Researcher: The target is a glyoxalase from Flavobacteriaceae, possibly just one domain of it. The site spans helices and loops, mixing hydrophobic and charged side chains.

The target sequence is MTLRDTLLNKMRSSVETKFLKVKSLSFEQSFENLILRPIIKVQTPLLVEAYKKYVDAHKGVFYHLRPEKKSIYIENSIKKDQKFRNFLKGIIIGMFTLEEYELYKKNSSSLNKRMMNLVYKRLSDNLQLFEFREVENTKSKP

The starting nanobody is QVQLVESGGGLVQAGGSLRLSCAASGSIFFVLFVGWYRQAPGKQRELVAAIILGGRIVYADSVKGRFTLSRDNAKNTVYLQMNSLKPEDTAVYYCNVILRRKYWGQGTQVTVSS

Co-folded model of the target and the binder:
Amino acid sequence: MTLRDTLLNKMRSSVETKFLKVKSLSFEQSFENLILRPIIKVQTPLLVEAYKKYVDAHKGVFYHLRPEKKSIYIENSIKKDQKFRNFLKGIIIGMFTLEEYELYKKNSSSLNKRMMNLVYKRLSDNLQLFEFREVENTKSKP
Amino acid sequence: QVQLVESGGGLVQAGGSLRLSCAASGSIFFVLFVGWYRQAPGKQRELVAAIILGGRIVYADSVKGRFTLSRDNAKNTVYLQMNSLKPEDTAVYYCNVILRRKYWGQGTQVTVSS
């Protein structure tokens, strides 16, 4: 195991045992629970900052929406904007060990869908992380 | 196809030790998950210990510090060293591997007498 892969594994939080139930653990569900969820948790600060930059590039419309409309906006930006979706995938895939990448690329279509659903949920469940950004958009030049 | 054969179960007094083995018919080095579940009579099968791809090891809280999971890739075998056994550890122990599919062994009985 390379030093890179060792450090990447150490950065991740432990896997919650509730995700290791006997029933319903397909390969894809297991990869999601064992690999994707820990990575997305570590990467959440970067995902939030990347989404703020995305919103700023789209005139900040997101900040003026009601919470349910914000969740729909996030879903649409991820689902319909292929360039942005591929950028988000890169944030997550860049944290894979080489062995994880080998399993991922053999199953990438289904795992990409799960990955993007988790990113969407992470952002939508943490809308409070965007509140400070709404204030900063009105600040004058220093 | 991966076939899994568990061994090493038996009857042991409380405080004793057993070493379970799970021999695989093929390589288990690059599997997503390899580990042990157990099922006591009338209870649901529960996780005991597992090695996740990349070398992370997970233990159930009830066995932490008492059980040690290891793998011998040359022998395609996973081991569960069980120390300080308690009557609560009495169960059938199953080996489980996740590659592209789930594979289960037939189970090995562990009985811990008081």

Modeller: Every structure and binding effect here is a computed prediction, not a measurement. Numbering is sequential along each chain, with no antibody scheme. Substitutions are in the binder, and the residues they touch are the target's. Each mutant is compared with the reference, the best design so far.

Researcher: What about Gly54→Asn with Val58→Ile in CDR2? Gly54's backbone hydrogen-bonds to target Asn9, and Val58 rests against Leu20.

Modeller: This mutant is expected to be a weaker binder. It has no reliable pose, so contacts cannot explain why.

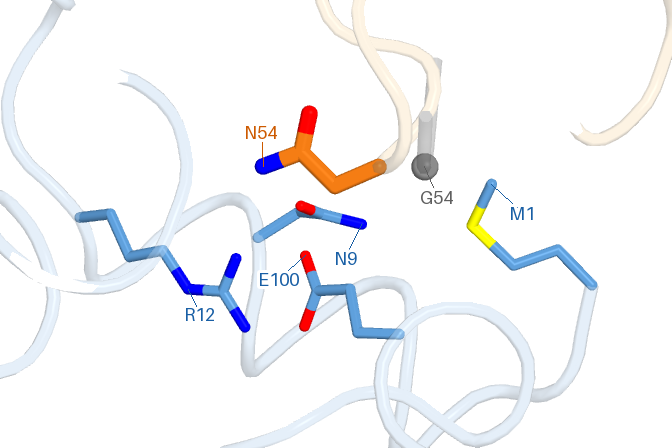
Gly54→Asn, overlaid on the reference pose near Met1, Asn9, Arg12 and Glu100, with old side chains gray, new ones orange and target residues blue. The close-ups each come from a single predicted structure, whose polar contacts are dashed; the text goes by what most predictions agree on, which may be fewer bonds.

Researcher: And Leu53→Ile with Arg100→Tyr? Leu53 touches target Glu99, Glu100 and Leu103, while Arg100 in CDR3 lies against Lys106.

Modeller: The pair is expected to give a stronger binder and becomes the reference. The pose shifts, with Ile53 meeting Ile35 and Glu100, and Tyr100 meeting Leu103 and Lys106. Removing a positive charge beside a lysine may help, though neither substitution is tested alone.

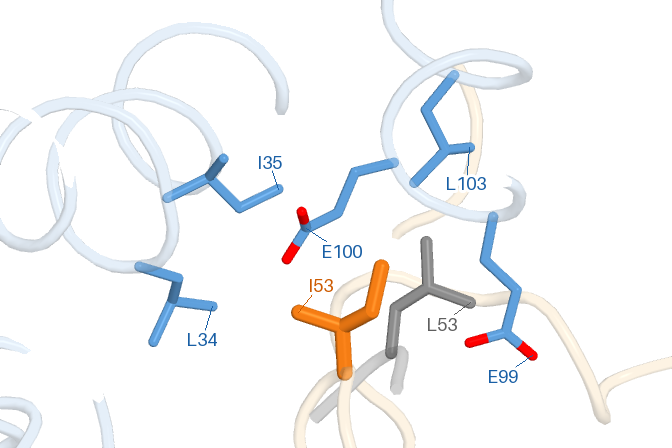
Leu53→Ile near target Ile35, Glu99, Glu100 and Leu103.

Researcher: Take Phe33→Leu, Tyr100→Asn and Lys102→Ala. Phe33 in CDR1 touches target Leu20, Tyr100 touches Leu103 and Lys106, and Lys102 contacts Leu25 and hydrogen-bonds to Ser24's backbone.

Modeller: A stronger binder is expected, and all three carry forward. Leu33 meets Leu34, while Asn100 and Ala102 only graze the target. Binder Tyr37 gains Val22 and Leu25, and Arg45 regains Val22, so smaller side chains may let the framework settle against that loop.

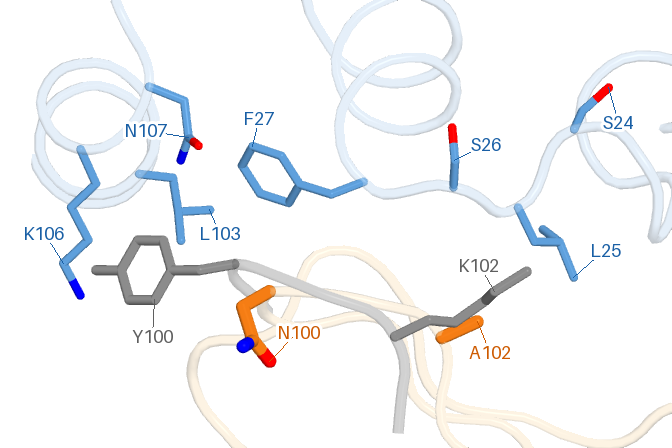
Tyr100→Asn and Lys102→Ala near target Ser24, Leu25, Phe27 and Lys106.

Researcher: What of Phe30→Met and Leu32→Ala in CDR1? Phe30 touches target Glu99, and Leu32 sits among Phe27, Ser30, Phe31 and Leu103.

Modeller: That is expected to be a much weaker binder, with no dependable pose. Alanine probably leaves a hydrophobic hollow unfilled, although Met30 could contribute.

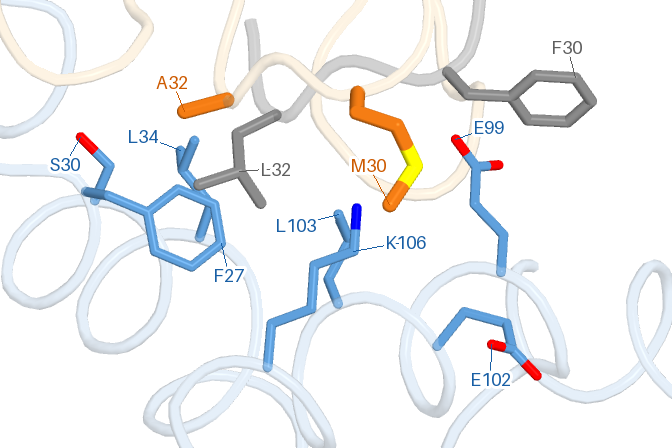
Leu32→Ala and Phe30→Met near target Phe27, Ser30, Glu99 and Leu103.

Researcher: How about Arg56→Ser and Asn96→Arg? Arg56 now hydrogen-bonds to the backbone of target Asn9 and Ser13, and Asn96 in CDR3 brushes Leu25.

Modeller: Here a far weaker binder is expected. Ser56 makes no lasting contact. Arg96 hydrogen-bonds to Leu25's backbone, but binder Tyr37 and Trp104 lose Leu25, and Leu47 loses Thr17. The long arginine may crowd the framework, on top of any cost from shortening position 56.

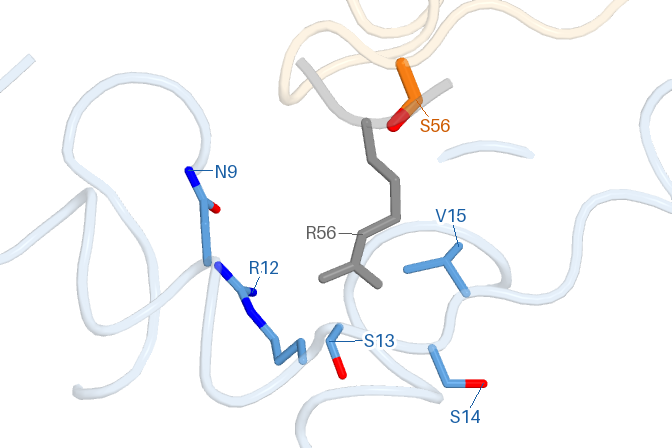
Arg56→Ser near target Asn9, Arg12 and Ser13.

Researcher: Consider Phe30→His, Arg56→Lys, Val58→Leu and Leu99→Phe. Phe30 touches target Glu99, Arg56 has those backbone bonds, Val58 touches Leu20, and Leu99 skims Phe27.

Modeller: Together they are expected to make a stronger binder, the new reference. His30 hydrogen-bonds to Glu99, Leu58 reaches Val15 as well as Leu20, Phe99 lies against Leu103, and binder Leu33 picks up Leu20. Lys56 merely brushes Ser14. The added packing and polar pairing plausibly outweigh the lost backbone bonds.

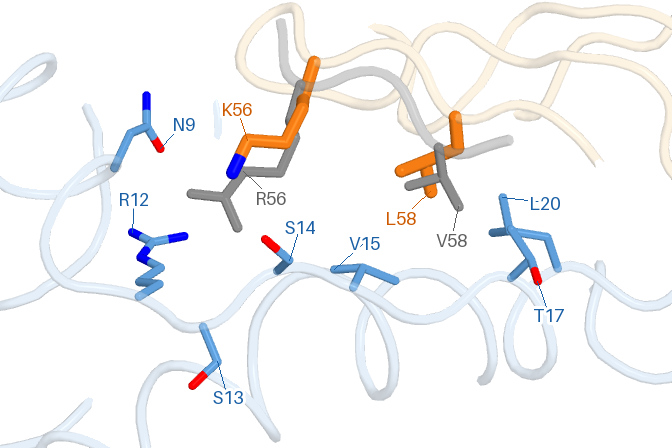
Arg56→Lys and Val58→Leu near target Asn9, Ser14, Val15 and Leu20.

Researcher: What happens with Leu32→Asn, Leu33→Phe, Ala50→Pro and Lys56→Asn? Leu32 occupies its hollow by target Phe27 and Phe31, Leu33 touches Leu20, and Ala50 and Lys56 graze Leu20 and Ser14 respectively.

Modeller: The mutant is expected to be a far weaker binder and finds no convincing pose. A polar amide would suit that hollow poorly, and proline could distort the strand at position 50.

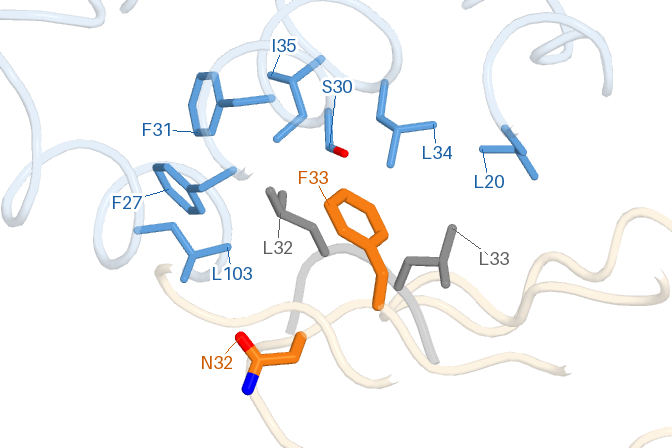
Leu32→Asn and Leu33→Phe, overlaid on the reference pose near target Leu20, Phe27, Phe31 and Leu103.

Researcher: And Ala50→Met with Ile53→Asn? Ala50 hardly reaches target Leu20, while Ile53 contacts Ile35, Glu99 and Glu100.

Modeller: Expect a much weaker binder. Asn53 keeps Ile35 and hydrogen-bonds to Glu100, but Met50 finds no stable partner. Binder His30 loses its hydrogen bond, and Tyr37 loses Val22 and Leu25. Extra bulk at 50 or polarity at 53 may unsettle the fit.

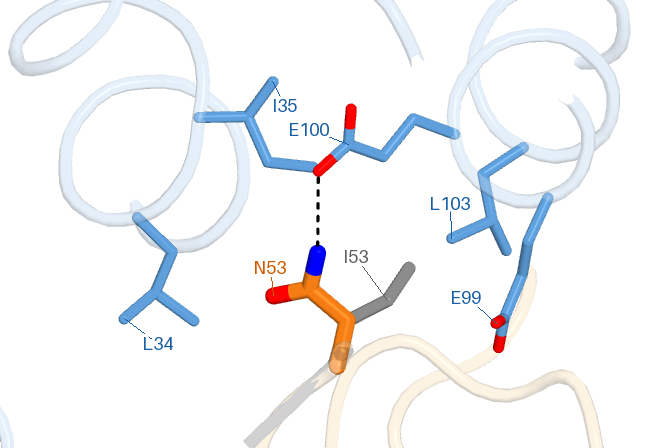
Ile53→Asn near target Ile35, Glu99 and Glu100.

Researcher: What about Val31→Ile, Ile52→Thr and Ala102→Asn? Val31 skims target Glu99 and Leu103, Ile52 touches Val15, Leu20 and Leu34, and Ala102 grazes Leu25.

Modeller: They are expected to yield a weaker binder. Ile31 stays peripheral, Asn102 hydrogen-bonds to Leu25's backbone, and Thr52 keeps only Leu34. Binder His30 loses its bond to Glu99, and Leu58 loses Val15. A hydroxyl may be unwelcome in the hydrophobic patch around position 52.

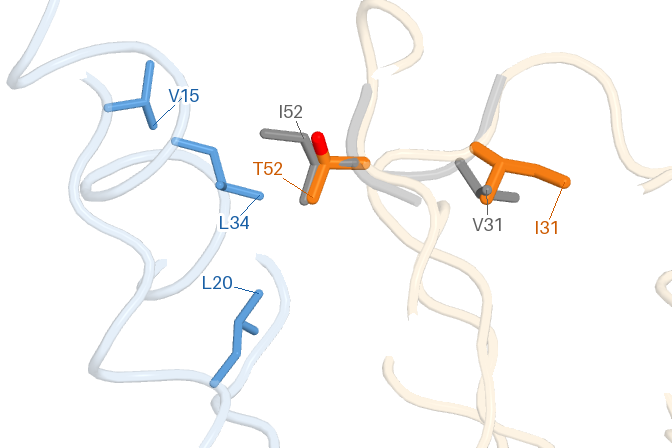
Ile52→Thr and Val31→Ile, with target Val15, Leu20 and Leu34.

Researcher: Take Leu33→Phe with Ile53→Val. Leu33 rests on target Leu20, and Ile53 on Ile35, Glu99 and Glu100.

Modeller: This is expected to be a weaker binder. Phe33 keeps Leu20, while Val53 trades Ile35 and Glu100 for Leu103. Binder Ile52 loses Val15 and Leu58 loses Leu20, suggesting that either size change disturbs neighbouring packing.

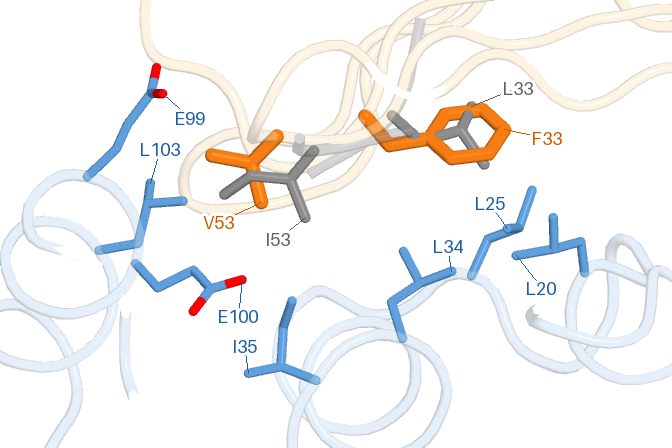
Ile53→Val and Leu33→Phe near target Leu20, Ile35, Glu99 and Leu103.

Researcher: How do Gly54→Asn, Ile98→Val and Phe99→Trp fare? Gly54 now only brushes target Met1, Asn9 and Glu99. Ile98 touches Leu25, Phe27 and Ser30, and Phe99 touches Leu103.

Modeller: The mutant is expected to be about as strong a binder as the reference, which stays. Asn54 lies against Asn9, Val98 keeps only Leu25, and Trp99 skims Phe27 and Leu103. Gains and losses may cancel. Asn54, also in the first mutant, appears tolerable in this setting.

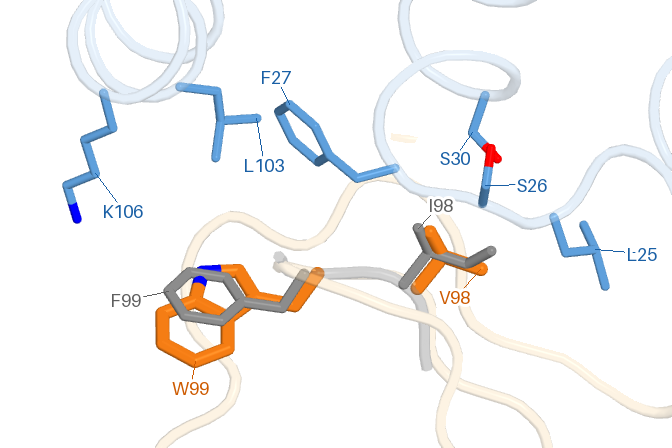
Ile98→Val and Phe99→Trp near target Leu25, Phe27, Ser30 and Leu103.

Researcher: And Leu32→Lys, Gly54→Leu and Phe99→Trp? Leu32 contacts target Phe27, Ser30, Phe31 and Leu103, Gly54 grazes the area around Asn9, and Phe99 touches Leu103.

Modeller: A far weaker binder is expected, without a trustworthy pose. Since the previous mutant accommodates Trp99, suspicion falls on burying a charge at 32, or on Leu54's bulk.

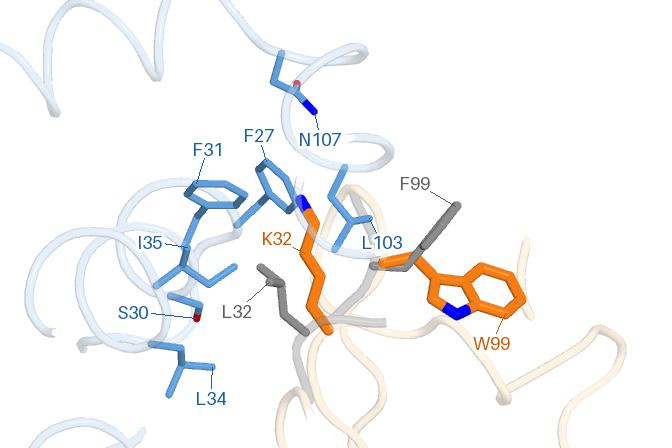
Leu32→Lys and Phe99→Trp, overlaid on the reference pose near target Phe27, Phe31 and Leu103.

Researcher: What of His30→Leu and Ile52→Val? His30 hydrogen-bonds to target Glu99, and Ile52 spans Val15, Leu20 and Leu34.

Modeller: It is expected to be an equally good binder, roughly, so the reference stands. Leu30 touches Glu99 and Leu103, and Val52 retains only Leu34. New packing may replace the hydrogen bond. Valine is close to threonine in size, so any penalty from Thr52 more likely reflects polarity.

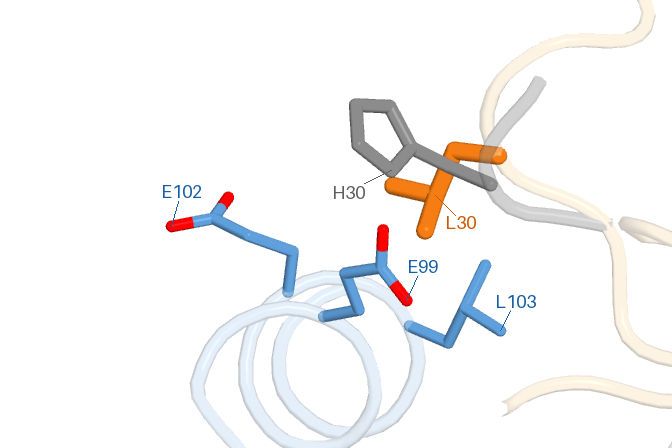
His30→Leu near target Glu99, Glu102 and Leu103.

Researcher: Consider Ile52→Val, Ile53→Val, Phe99→Val and Asn100→Lys. The isoleucines cover target Val15, Leu20, Leu34, Ile35, Glu99 and Glu100, Phe99 touches Leu103, and Asn100 brushes Phe27.

Modeller: This combination is expected to be a much weaker binder. Val52 keeps only Leu34, Val53 touches Glu99 and Leu103, and Val99 and Lys100 scarcely reach Phe27. Binder Leu58 loses Leu20. Shrinking three hydrophobic side chains probably costs too much packing, and Lys100 may also be repelled by target Lys106.

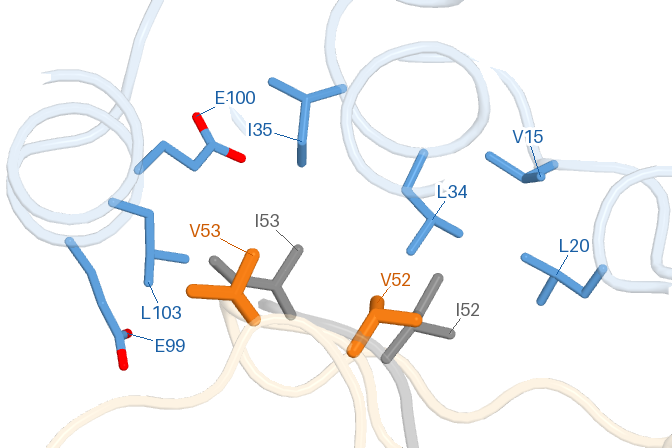
Ile53→Val and Ile52→Val near target Val15, Leu20, Leu34, Ile35 and Glu99.

Researcher: What about Leu32→Tyr, Leu33→Phe, Ile98→Asn and Arg101→Ile? Leu32 sits in its hollow, Leu33 touches target Leu20, Ile98 touches Leu25, Phe27 and Ser30, and Arg101 grazes Phe27.

Modeller: These are expected to produce a far weaker binder, with no reliable pose. Tyrosine may overfill the hollow, while Asn98 would put a polar group against a largely hydrophobic surface.

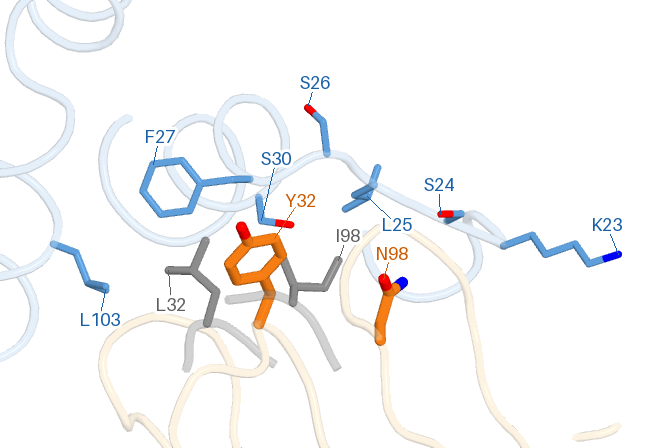
Leu32→Tyr and Ile98→Asn, overlaid on the reference pose near target Leu25, Phe27, Ser30 and Leu103.

Researcher: Which design comes out best?

Modeller: The standing reference, with Phe30→His, Phe33→Leu, Leu53→Ile, Arg56→Lys, Val58→Leu, Leu99→Phe, Arg100→Asn and Lys102→Ala. It is expected to be a far stronger binder than the start, and its interface is modelled with confidence.

Its sequence is QVQLVESGGGLVQAGGSLRLSCAASGSIFHVLLVGWYRQAPGKQRELVAAIIIGGKILYADSVKGRFTLSRDNAKNTVYLQMNSLKPEDTAVYYCNVIFNRAYWGQGTQVTVSS

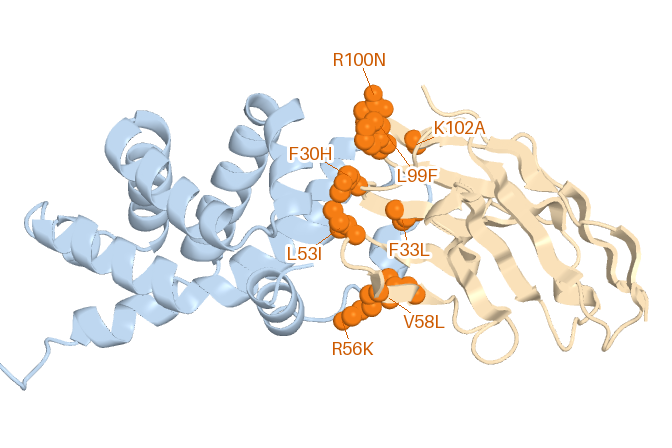
The final complex, with the target pale blue, the binder pale orange and side chains that differ from the start as orange spheres.

Researcher: So what does this target want from a binder?

Modeller: The predictions favor closely fitted hydrophobic side chains, although every mutant combines substitutions, so individual roles are inferred. Binder Leu32 fills the hollow at target Phe27, Phe31 and Leu103. Leu33, Ile52 and Leu58 cover the patch of Val15, Leu20 and Leu34, and Ile53 reaches Ile35. Ile98 meets Leu25 and Phe27, and an aromatic at 99 suits Leu103. Framework Tyr37, Arg45, Leu47 and Trp104 hold the target stretch from Thr17 to Leu25. Position 30 accepts histidine or leucine beside Glu99, while 100 and 102 seem best small and uncharged.

The predictions argue against replacing Leu32, since every mutant that does so loses its pose. They also disfavor polar groups at 52, 53 or 98, bulk at 33, 50 or 96, and trimming several hydrophobic contacts at once. A new hydrogen bond does not appear to repay disrupted packing.